The starting design was a 70-residue helical minibinder, modelled against a PLAT domain-containing protein from Micrococcales.

The target: MVDITSISVTIQTRRTSGAGTDGDVYLGFCGREFYLDSDADDYESGSAREYVLGDGGNTHNAGRNDPRTPQLQVEDADGLPAYIRFEPTGRDDNWALQRATVRVNGDLFPMWDSLELFDQRVGLWLGTRSGLVAHLPKHQDGKVTQADVAR

The starting binder: QESKEELKERYYEVLRKLLRRIGIYDDEEIKRIVQKIFEKAKNAEDPELFLSGVVLVLMQPAAFVEILRQ

Predicted complex (target, then binder):
């Protein structure tokens, strides 16, 4: 059993017209939800933001948004979904998620990543007409690379 | 302005990879399924939102749950 000390979530919003949102975005991980909000203009079109939970945390309400209280274990991720959940501001608010990557304890692997394809021409549009949850598959080793993201 | 064929080209590889992830490996079957998806997308009010919806459904962990049950 390995204590989770930190979770890093990197979220890229697609650079295209209408892709951004003022809505709320959550990480579901180990059976809990974490609110991914900061002082930045989160989720504007073309943005890339890193959200850290736990040690070195940079989100609002860090004490209530902490994988250490109650303490999560790395093993707790097994058998539970990892996901990004979008709460739009209204029916017509659509958000184009380009990529989300979750890493635990500063480790490169395992990681949970939204698309193995990393095709920059395909974003995942979340909204009431397409769906509000994007599941993040687990990757145990280096089969997912930055080169795949860049093409 | 993007054509329907350009939209199909952008989403083809994502759909192929996701279909392979759930156990569909035959390229001709994949082509047939993807063509049916795009035929439905052509009739959608917003084809790209429709395609994103298909991708989001295919990303669900149903296959992961099935593996754990076996």
């Amino acid at each position: 059993m390995v204590d989770i000390t930190s979770i890093s979530v990197t979220i890229q919003t697609r650079r295209t017209s209408g892709a951004g949102t003022d809505g709320d975005v959550y990480l579901g991980f180990c059976g809990r939800e974490f609110y991914l909000d900061s002082d930045a203009d989160d989720y504007e079109s073309g943005s890339a933001r890193e959200y850290v939970l736990g040690d070195g945390g940079n989100t609002h309400n860090a004490g209530r948004n902490d994988p250490r209280t109650p303490q999560l274990q790395v093993e707790d991720a097994d058998g539970l979904p990892a996901y990004i959940r979008f709460e739009p501001t209204g029916r017509d608010d659509n958000w184009a998620l380009q990529r989300a990557t979750v890493r635990v304890n500063g480790d490169l692997f395992p990681m949970w990543d939204s698309l193995e394809l990393f095709d920059q021409r395909v974003g995942l549009w979340l909204g009431t007409r397409s769906g509000l949850v994007a599941h993040l598959p687990k990757h145990q080793d280096g089969k997912v690379t930055q080169a795949d993201v860049a093409r | 302005q993007e054509s329907k064929e350009e939209l199909k080209e952008r989403y083809y590889e994502v759909l192929r990879k996701l279909l392979r992830r759930i156990g569909i490996y035959d390229d001709e079957e994949i082509k047939r399924i993807v063509q049916k998806i795009f035929e439905k997308a052509k009739n959608a009010e917003d084809p790209e939102l429709f395609l994103s919806g298909v991708v989001l459904v295919l990303m669900q962990p149903a296959a992961f749950v099935e593996i754990l049950r076996q």

Every structure and outcome here came from computational prediction, and no binding was measured at the bench. Edits were always to the binder, and residues numbered above 70 belong to the target, as does R14.

The binder sat on its first and third helices. From the first, R10 and Y11 hydrogen-bonded to the target backbone at R121 and G123, while V14 and K17 lay against L117. From the third, E48, L49 and S52 gathered around W125, and V55, L56 and M59 covered L124. Salt bridges joined E45 to R129 and E48 to the target's R14. Each step edited the best design so far, which we call the reference.

## Step 1: Positions 52, 55 and 56

We begin with S52→K/V55→Y/L56→Y. S52 had rested on W125 and hydrogen-bonded to its backbone, V55 had touched L124, and L56 had reached L124, G131 and A134. The variant scored far below the reference and could not be placed with confidence. Three larger side chains probably overfilled a close-fitting surface, though their effects could not be separated.

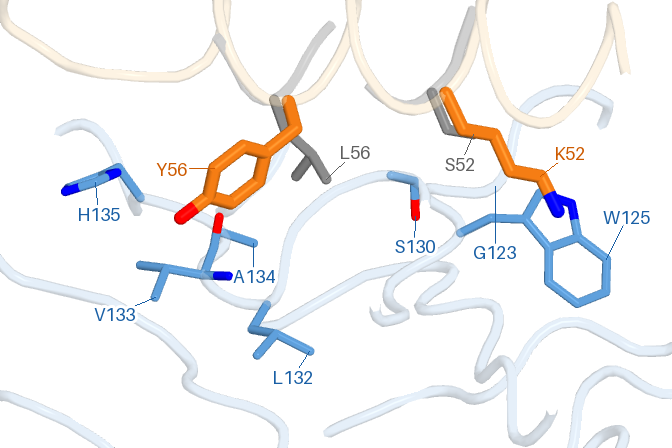
L56→Y and S52→K, overlaid on the reference pose near target W125, S130 and A134, with old side chains gray, new ones orange and target residues blue. Here and below, any dashes link polar atoms that lie close in one sampled model; the description keeps to bonds found in a majority of the models.

## Step 2: Position 52

S52→P changed only the serine bonded to the W125 backbone. The calculation strongly disfavored it and gave no reliable pose. Proline has no hydroxyl to offer and tends to distort a helix, and either could have mattered.

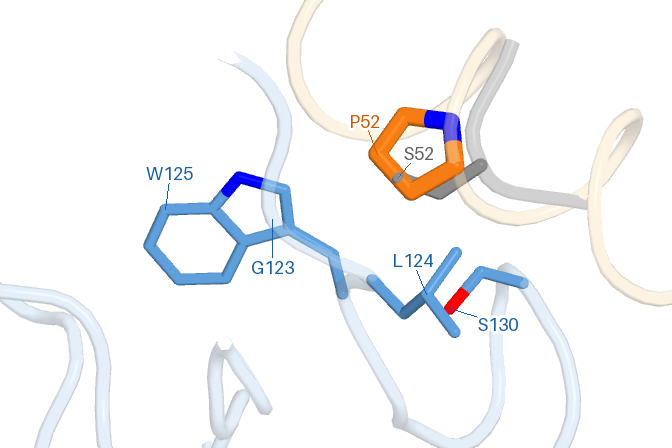
S52→P, overlaid on the reference pose beside target L124 and W125.

## Step 3: Positions 9 and 53

E9→W/G53→I replaced residues that had only grazed R121 and S130, respectively. This was a far poorer predicted binder, with no dependable placement. Glycine may have left room that isoleucine filled, but the tryptophan could also have been responsible.

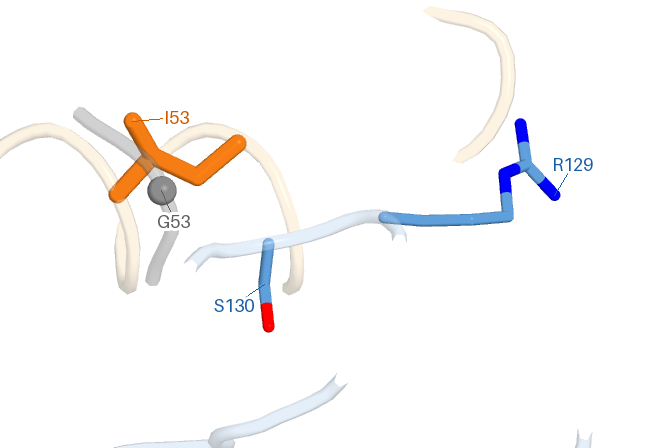
G53→I beside target R129 and S130.

## Step 4: Positions 10 and 21

Next came R10→Q/R21→K. R10 had bonded to the R121 backbone while sitting near the like-charged target R14, and R21 had brushed P137. The pair was predicted to be neutral and was not kept. Q10 lay against R121 and V122, K21 still brushed P137, and E48 gained a hydrogen bond to W125. Relief from repulsion may have offset the lost backbone bond.

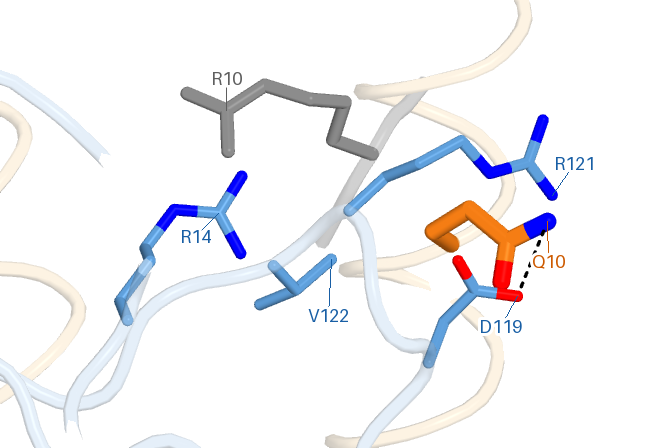
R10→Q among target R14, D119, R121 and V122.

## Step 5: Positions 13, 60 and 64

In E13→K/Q60→R/F64→Y, the glutamate had been at the edge of L117, the glutamine at the edge of H135, and the phenylalanine without a steady partner. The variant scored level with the reference, which stayed. R60 only skimmed H135, and K13 and Y64 made no lasting contact, suggesting that these positions were too peripheral to matter much.

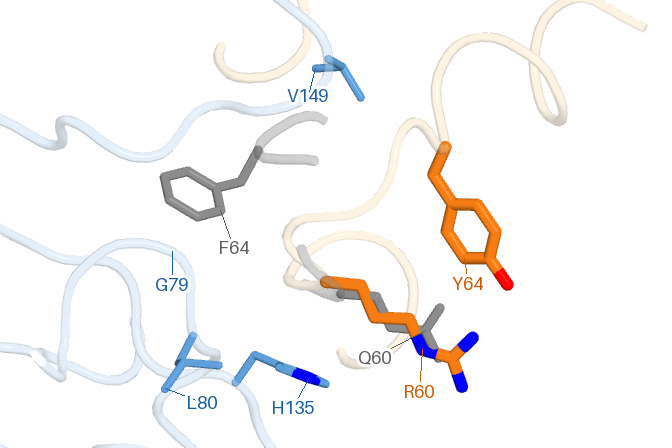
Q60→R and F64→Y with target G79, L80, H135 and V149.

## Step 6: Positions 11, 21 and 49

Y11→W/R21→A/L49→I altered both contacting helices. Y11 had touched V122 and bonded to G123, R21 had brushed P137, and L49 had leaned on N94 and W125. The combination was computed to be favorable and became the reference.

The pose shifted. W11 kept V122 without the G123 bond, A21 had no steady contact, and I49 nestled against W125, R129 and S130, with L56 also reaching S130. A closer fit along that target loop was a plausible reason, though no single edit could take the credit.

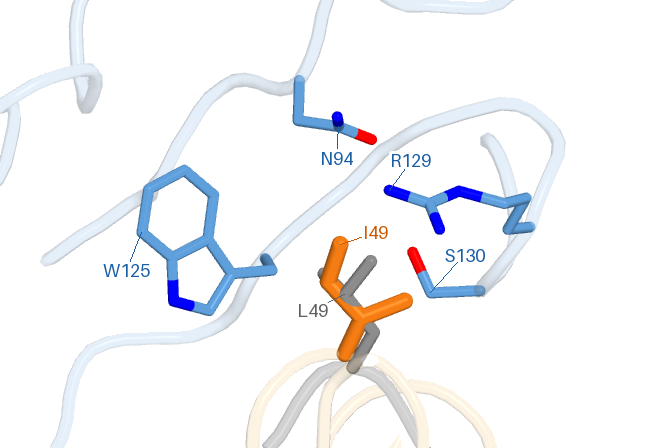
L49→I among target N94, W125, R129 and S130.

## Step 7: Positions 38 and 69

F38→S/R69→N changed two residues with no steady hold on the target. The result scored above the reference, and both edits were carried forward. Neither new residue made steady contact either. Q70 came to rest on K138 and E48 lost a hydrogen bond to W125, but the contacts did not really explain the gain.

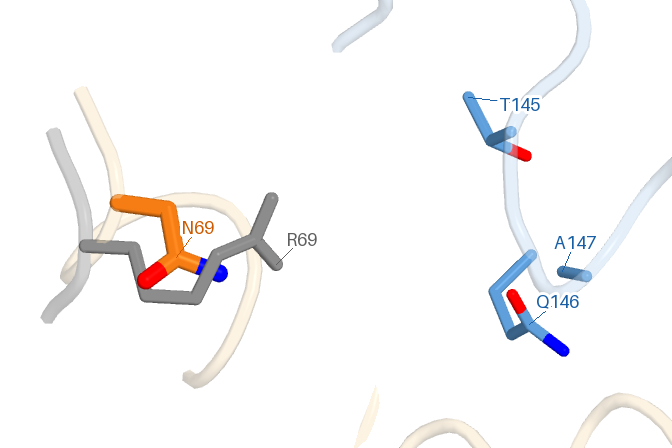
R69→N with target T145, Q146 and A147.

## Step 8: Positions 49 and 60

I49→L/Q60→A restored the original leucine where isoleucine had touched R129 and S130, and shortened a glutamine lying on H135. The calculation showed no real preference, so the reference stood. L49 touched W125, R129 and S130, and A60 still met H135. Either aliphatic residue seemed to suit position 49, which cautioned against attributing step 6 to isoleucine alone.

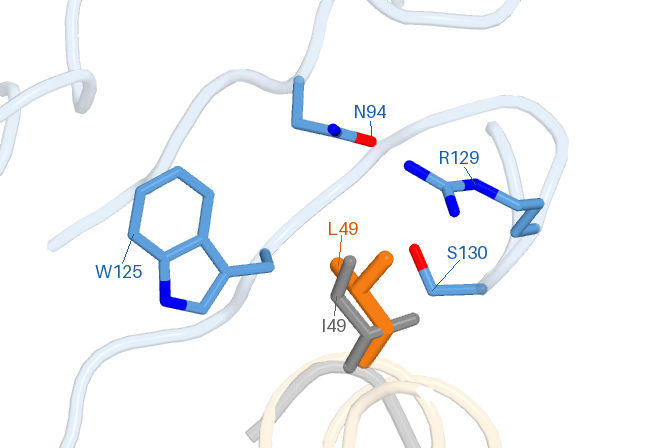
I49→L among target N94, W125, R129 and S130.

## Step 9: Positions 9 and 53

By now E9 formed a salt bridge with R121, while G53 still grazed S130. E9→R/G53→E was predicted to be strongly deleterious. The pose moved, R9 found no steady partner, and E53 pressed on S130. Reversing the charge near R121 and crowding the loop were both plausible causes. As in step 3, the two positions had changed together.

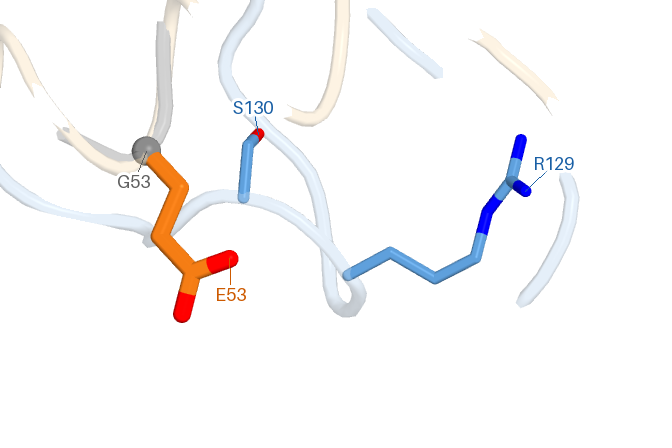
G53→E beside target R129 and S130.

## Step 10: Positions 13 and 45

E13→P/E45→M replaced one glutamate with no steady contact and another paired with R129. The variant scored about the same as the reference and was set aside. P13 brushed R121, M45 lost the salt bridge, and E66 gained a bond to the K138 backbone. The bridge to R129 therefore looked dispensable, at least in this combination.

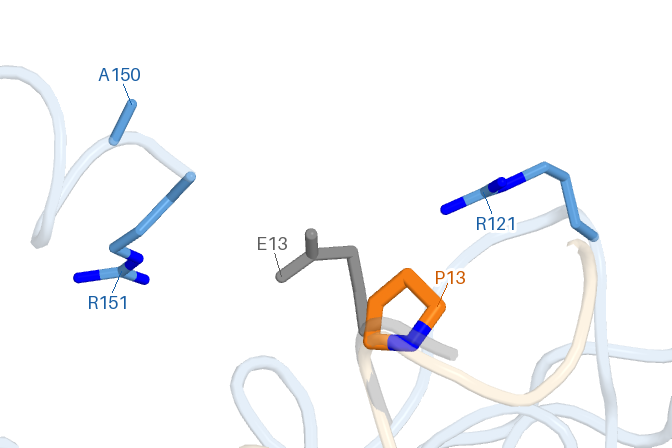
E13→P with target R121, A150 and R151.

## Step 11: Positions 14 and 45

V14→G/E45→K took away the binder valine resting on L117 and reversed the charge facing R129. It was computed to be unfavorable. Neither new residue held a contact, and R10 traded its R121 backbone bond for a salt bridge with D119. Since step 10 had tolerated losing the R129 bridge, the likelier costs were lost nonpolar packing, a helix loosened by glycine, or repulsion between lysine and R129.

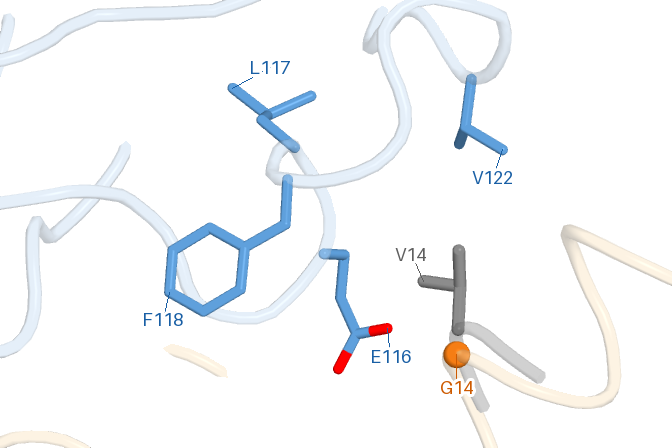
V14→G beside target E116, L117, F118 and V122.

## Step 12: Positions 16 and 52

R16→K/S52→A made two chemically modest changes. R16 had touched A150 and bonded to its backbone, and S52 had lain against L124 and W125 with its own backbone bond to W125. The variant fell far below the reference, and its pose was uncertain. Alanine is small and comfortable in helices, so the missing hydroxyl was a natural suspect, although R16→K may have contributed.

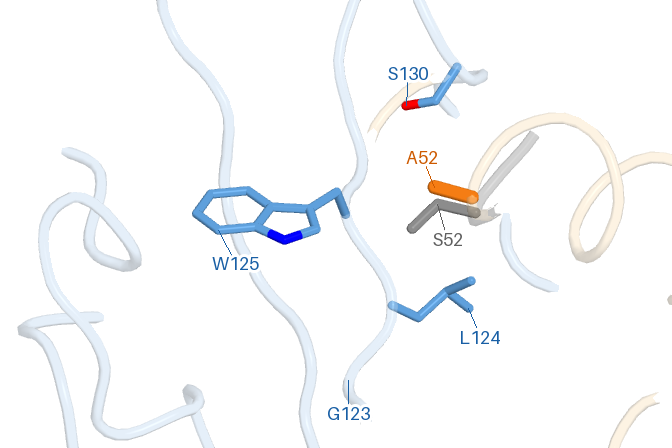
S52→A, overlaid on the reference pose near target G123, L124 and W125.

## Step 13: Position 56

L56→I exchanged isomers at a residue touching L124, L126, S130, G131 and A134. This single edit was predicted to be beneficial and gave a new reference. I56 let go of A134 but kept the others. Farther along the helix, A63 met H135, E66 bonded to the K138 backbone, and I67 reached L80. Branching closer to the backbone may have let the helix settle more fully onto the target.

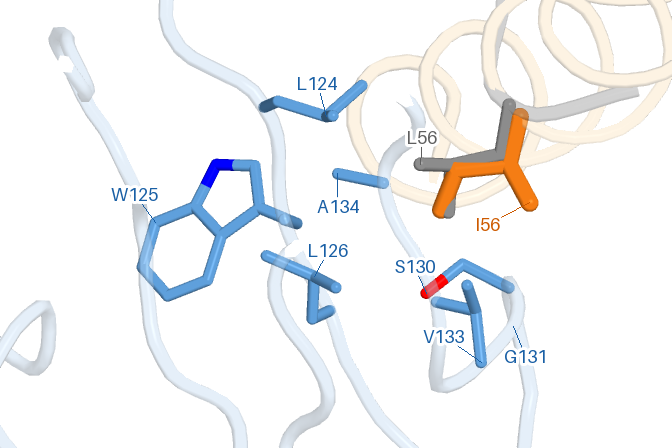
L56→I among target L124, L126, S130, G131 and A134.

## Step 14: Positions 53 and 59

G53→N/M59→N put asparagines in place of the glycine near S130 and the methionine covering L124 and A134. The variant was a poorer predicted binder. Yet both asparagines made hydrogen bonds, N53 to the S130 backbone and N59 to the H135 backbone. These apparently failed to repay the loss of nonpolar cover at position 59, the added bulk at 53, or both.

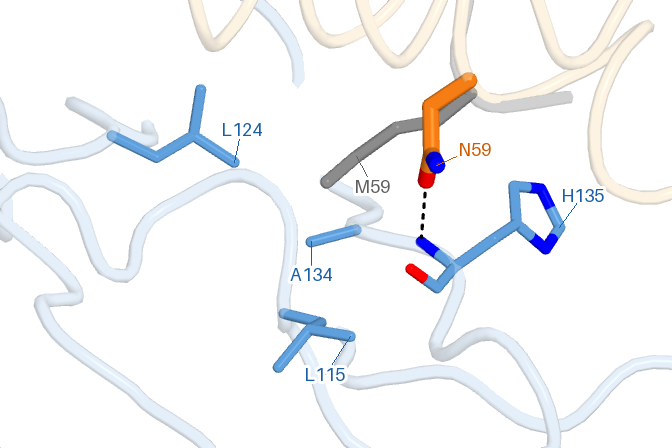
M59→N with target L115, L124, A134 and H135.

## Step 15: Positions 61 and 64

P61→L/F64→L changed two residues that lacked steady target contacts at this stage. The calculation favored the pair, and it became the reference. The leucines also stayed clear of the target, but L18 and M59 now met L117 and V55 reached F118, while M59 left L124. The effect was probably indirect, perhaps because removing a proline let the third helix sit differently.

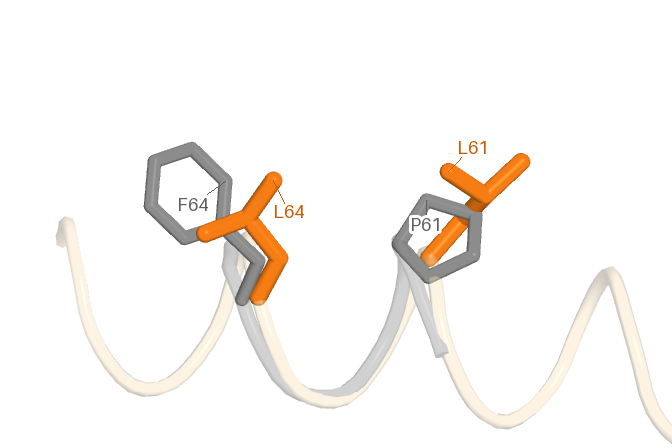
P61→L and F64→L, with no target residue near enough to be drawn.

## Step 16: Positions 17 and 55

In K17→Q/V55→F, the lysine had skimmed E116 and L117, and the valine had fitted against F118 and L124. The pair was computed to be highly unfavorable. Q17 made only glancing contacts, F55 kept the valine's partners, and M59 lost H135. The ring may have been too large for the space, as tyrosine may have been in step 1, though neither was tested alone.

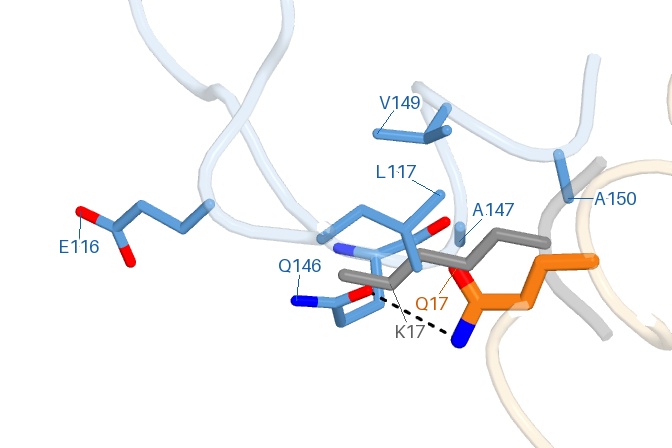
K17→Q with target E116, L117, Q146 and A147.

## Step 17: Position 52

S52→P was tried on the updated reference, where the serine still touched W125 and bonded to its backbone. It scored far below that reference. This time a pose was available: P52 stayed against W125 without the hydrogen bond, and E45 lost its bridge to R129. Contact alone was apparently insufficient, although helix distortion remained a possible cause.

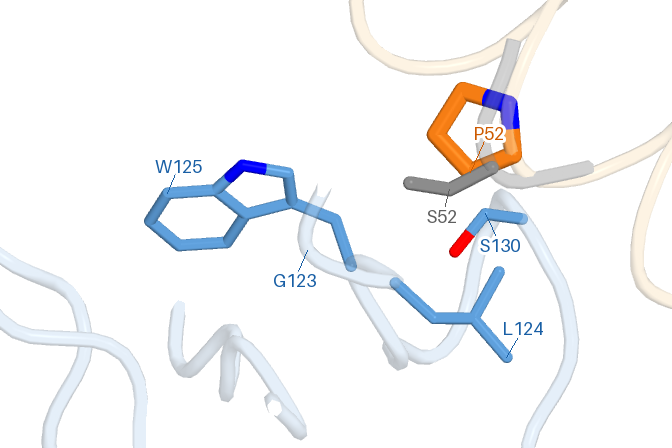
S52→P beside target G123, L124, W125 and S130.

## Step 18: Positions 52 and 59

S52→M/M59→F replaced the same serine along with the methionine spanning L117, F118 and H135. The edits were predicted to be severely deleterious, leaving no trustworthy pose. The rigid ring may have fitted badly, but the missing hydroxyl was the feature shared with every other replacement of S52.

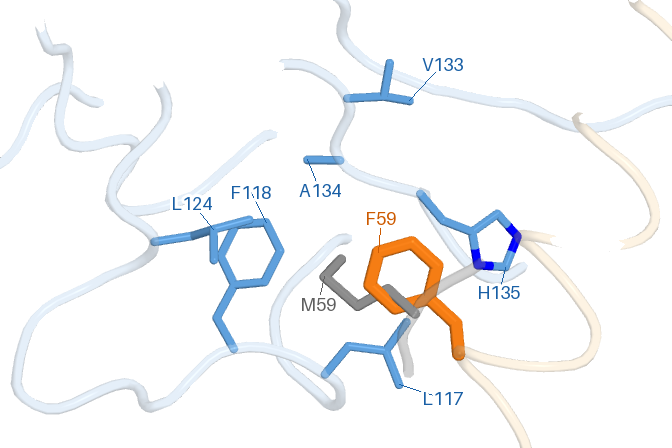
M59→F, overlaid on the reference pose among target L117, F118, L124 and H135.

## Step 19: Position 17

K17→R kept the positive charge on a residue lightly touching E116 and L117. It was computed to be neutral and was not adopted. R17 lay more fully against E116, while V55 lost F118. Either basic side chain seemed acceptable at this edge.

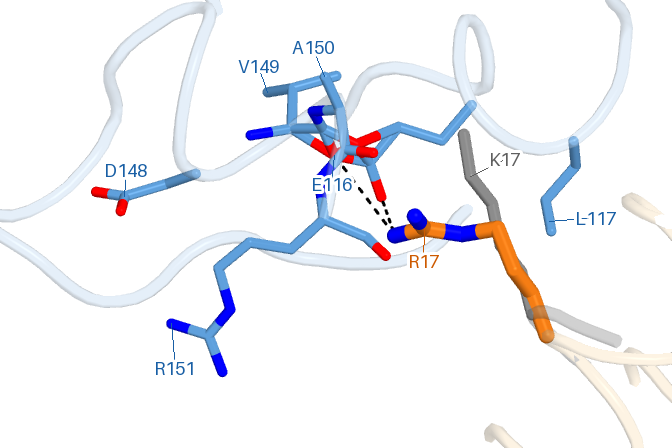
K17→R with target E116, L117, D148 and A150.

## The resulting design

The best design was the reference from step 15, carrying Y11→W/R21→A/F38→S/L49→I/L56→I/P61→L/F64→L/R69→N. It was a far better predicted binder than the start, with a confidently modelled interface.

Its sequence: QESKEELKERWYEVLRKLLRAIGIYDDEEIKRIVQKISEKAKNAEDPEIFLSGVVIVLMQLAALVEILNQ

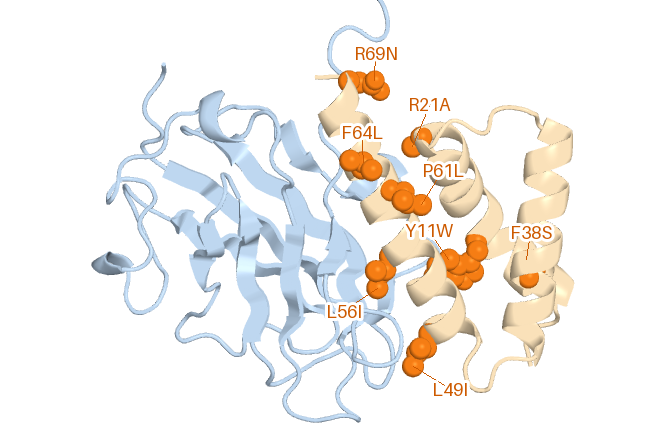
The final complex, with the target pale blue, the binder pale orange and side chains that differ from the start shown as orange spheres.

So what did this target want? Above all, the predictions favored serine at binder position 52, hydrogen-bonded to the W125 backbone. Every variant that replaced it fared far worse, although only proline was tested alone.

Around that serine, they favored aliphatic side chains of moderate size: isoleucine or leucine at 49 against W125 and the R129–S130 loop, valine at 55 against F118 and L124, isoleucine at 56 against L124 and L126, and methionine at 59 across L117, F118 and H135. W11, the binder's V14 and L18 extended the nonpolar contact over V122, F118 and L117. At the margins, E9 paired with R121, and the end of the third helix reached G79–P81 and K138. Edits away from the interface also helped, for less obvious reasons.

The calculations argued against aromatic rings at 55, 56 or 59, any side chain at glycine 53, glycine at 14, and a reversed charge at 9 or 45, though each warning came from combined edits. Positions 10, 13 and 60 were more forgiving. Overall, the predictions favored keeping the serine's backbone bond and fitting compact nonpolar side chains closely around it.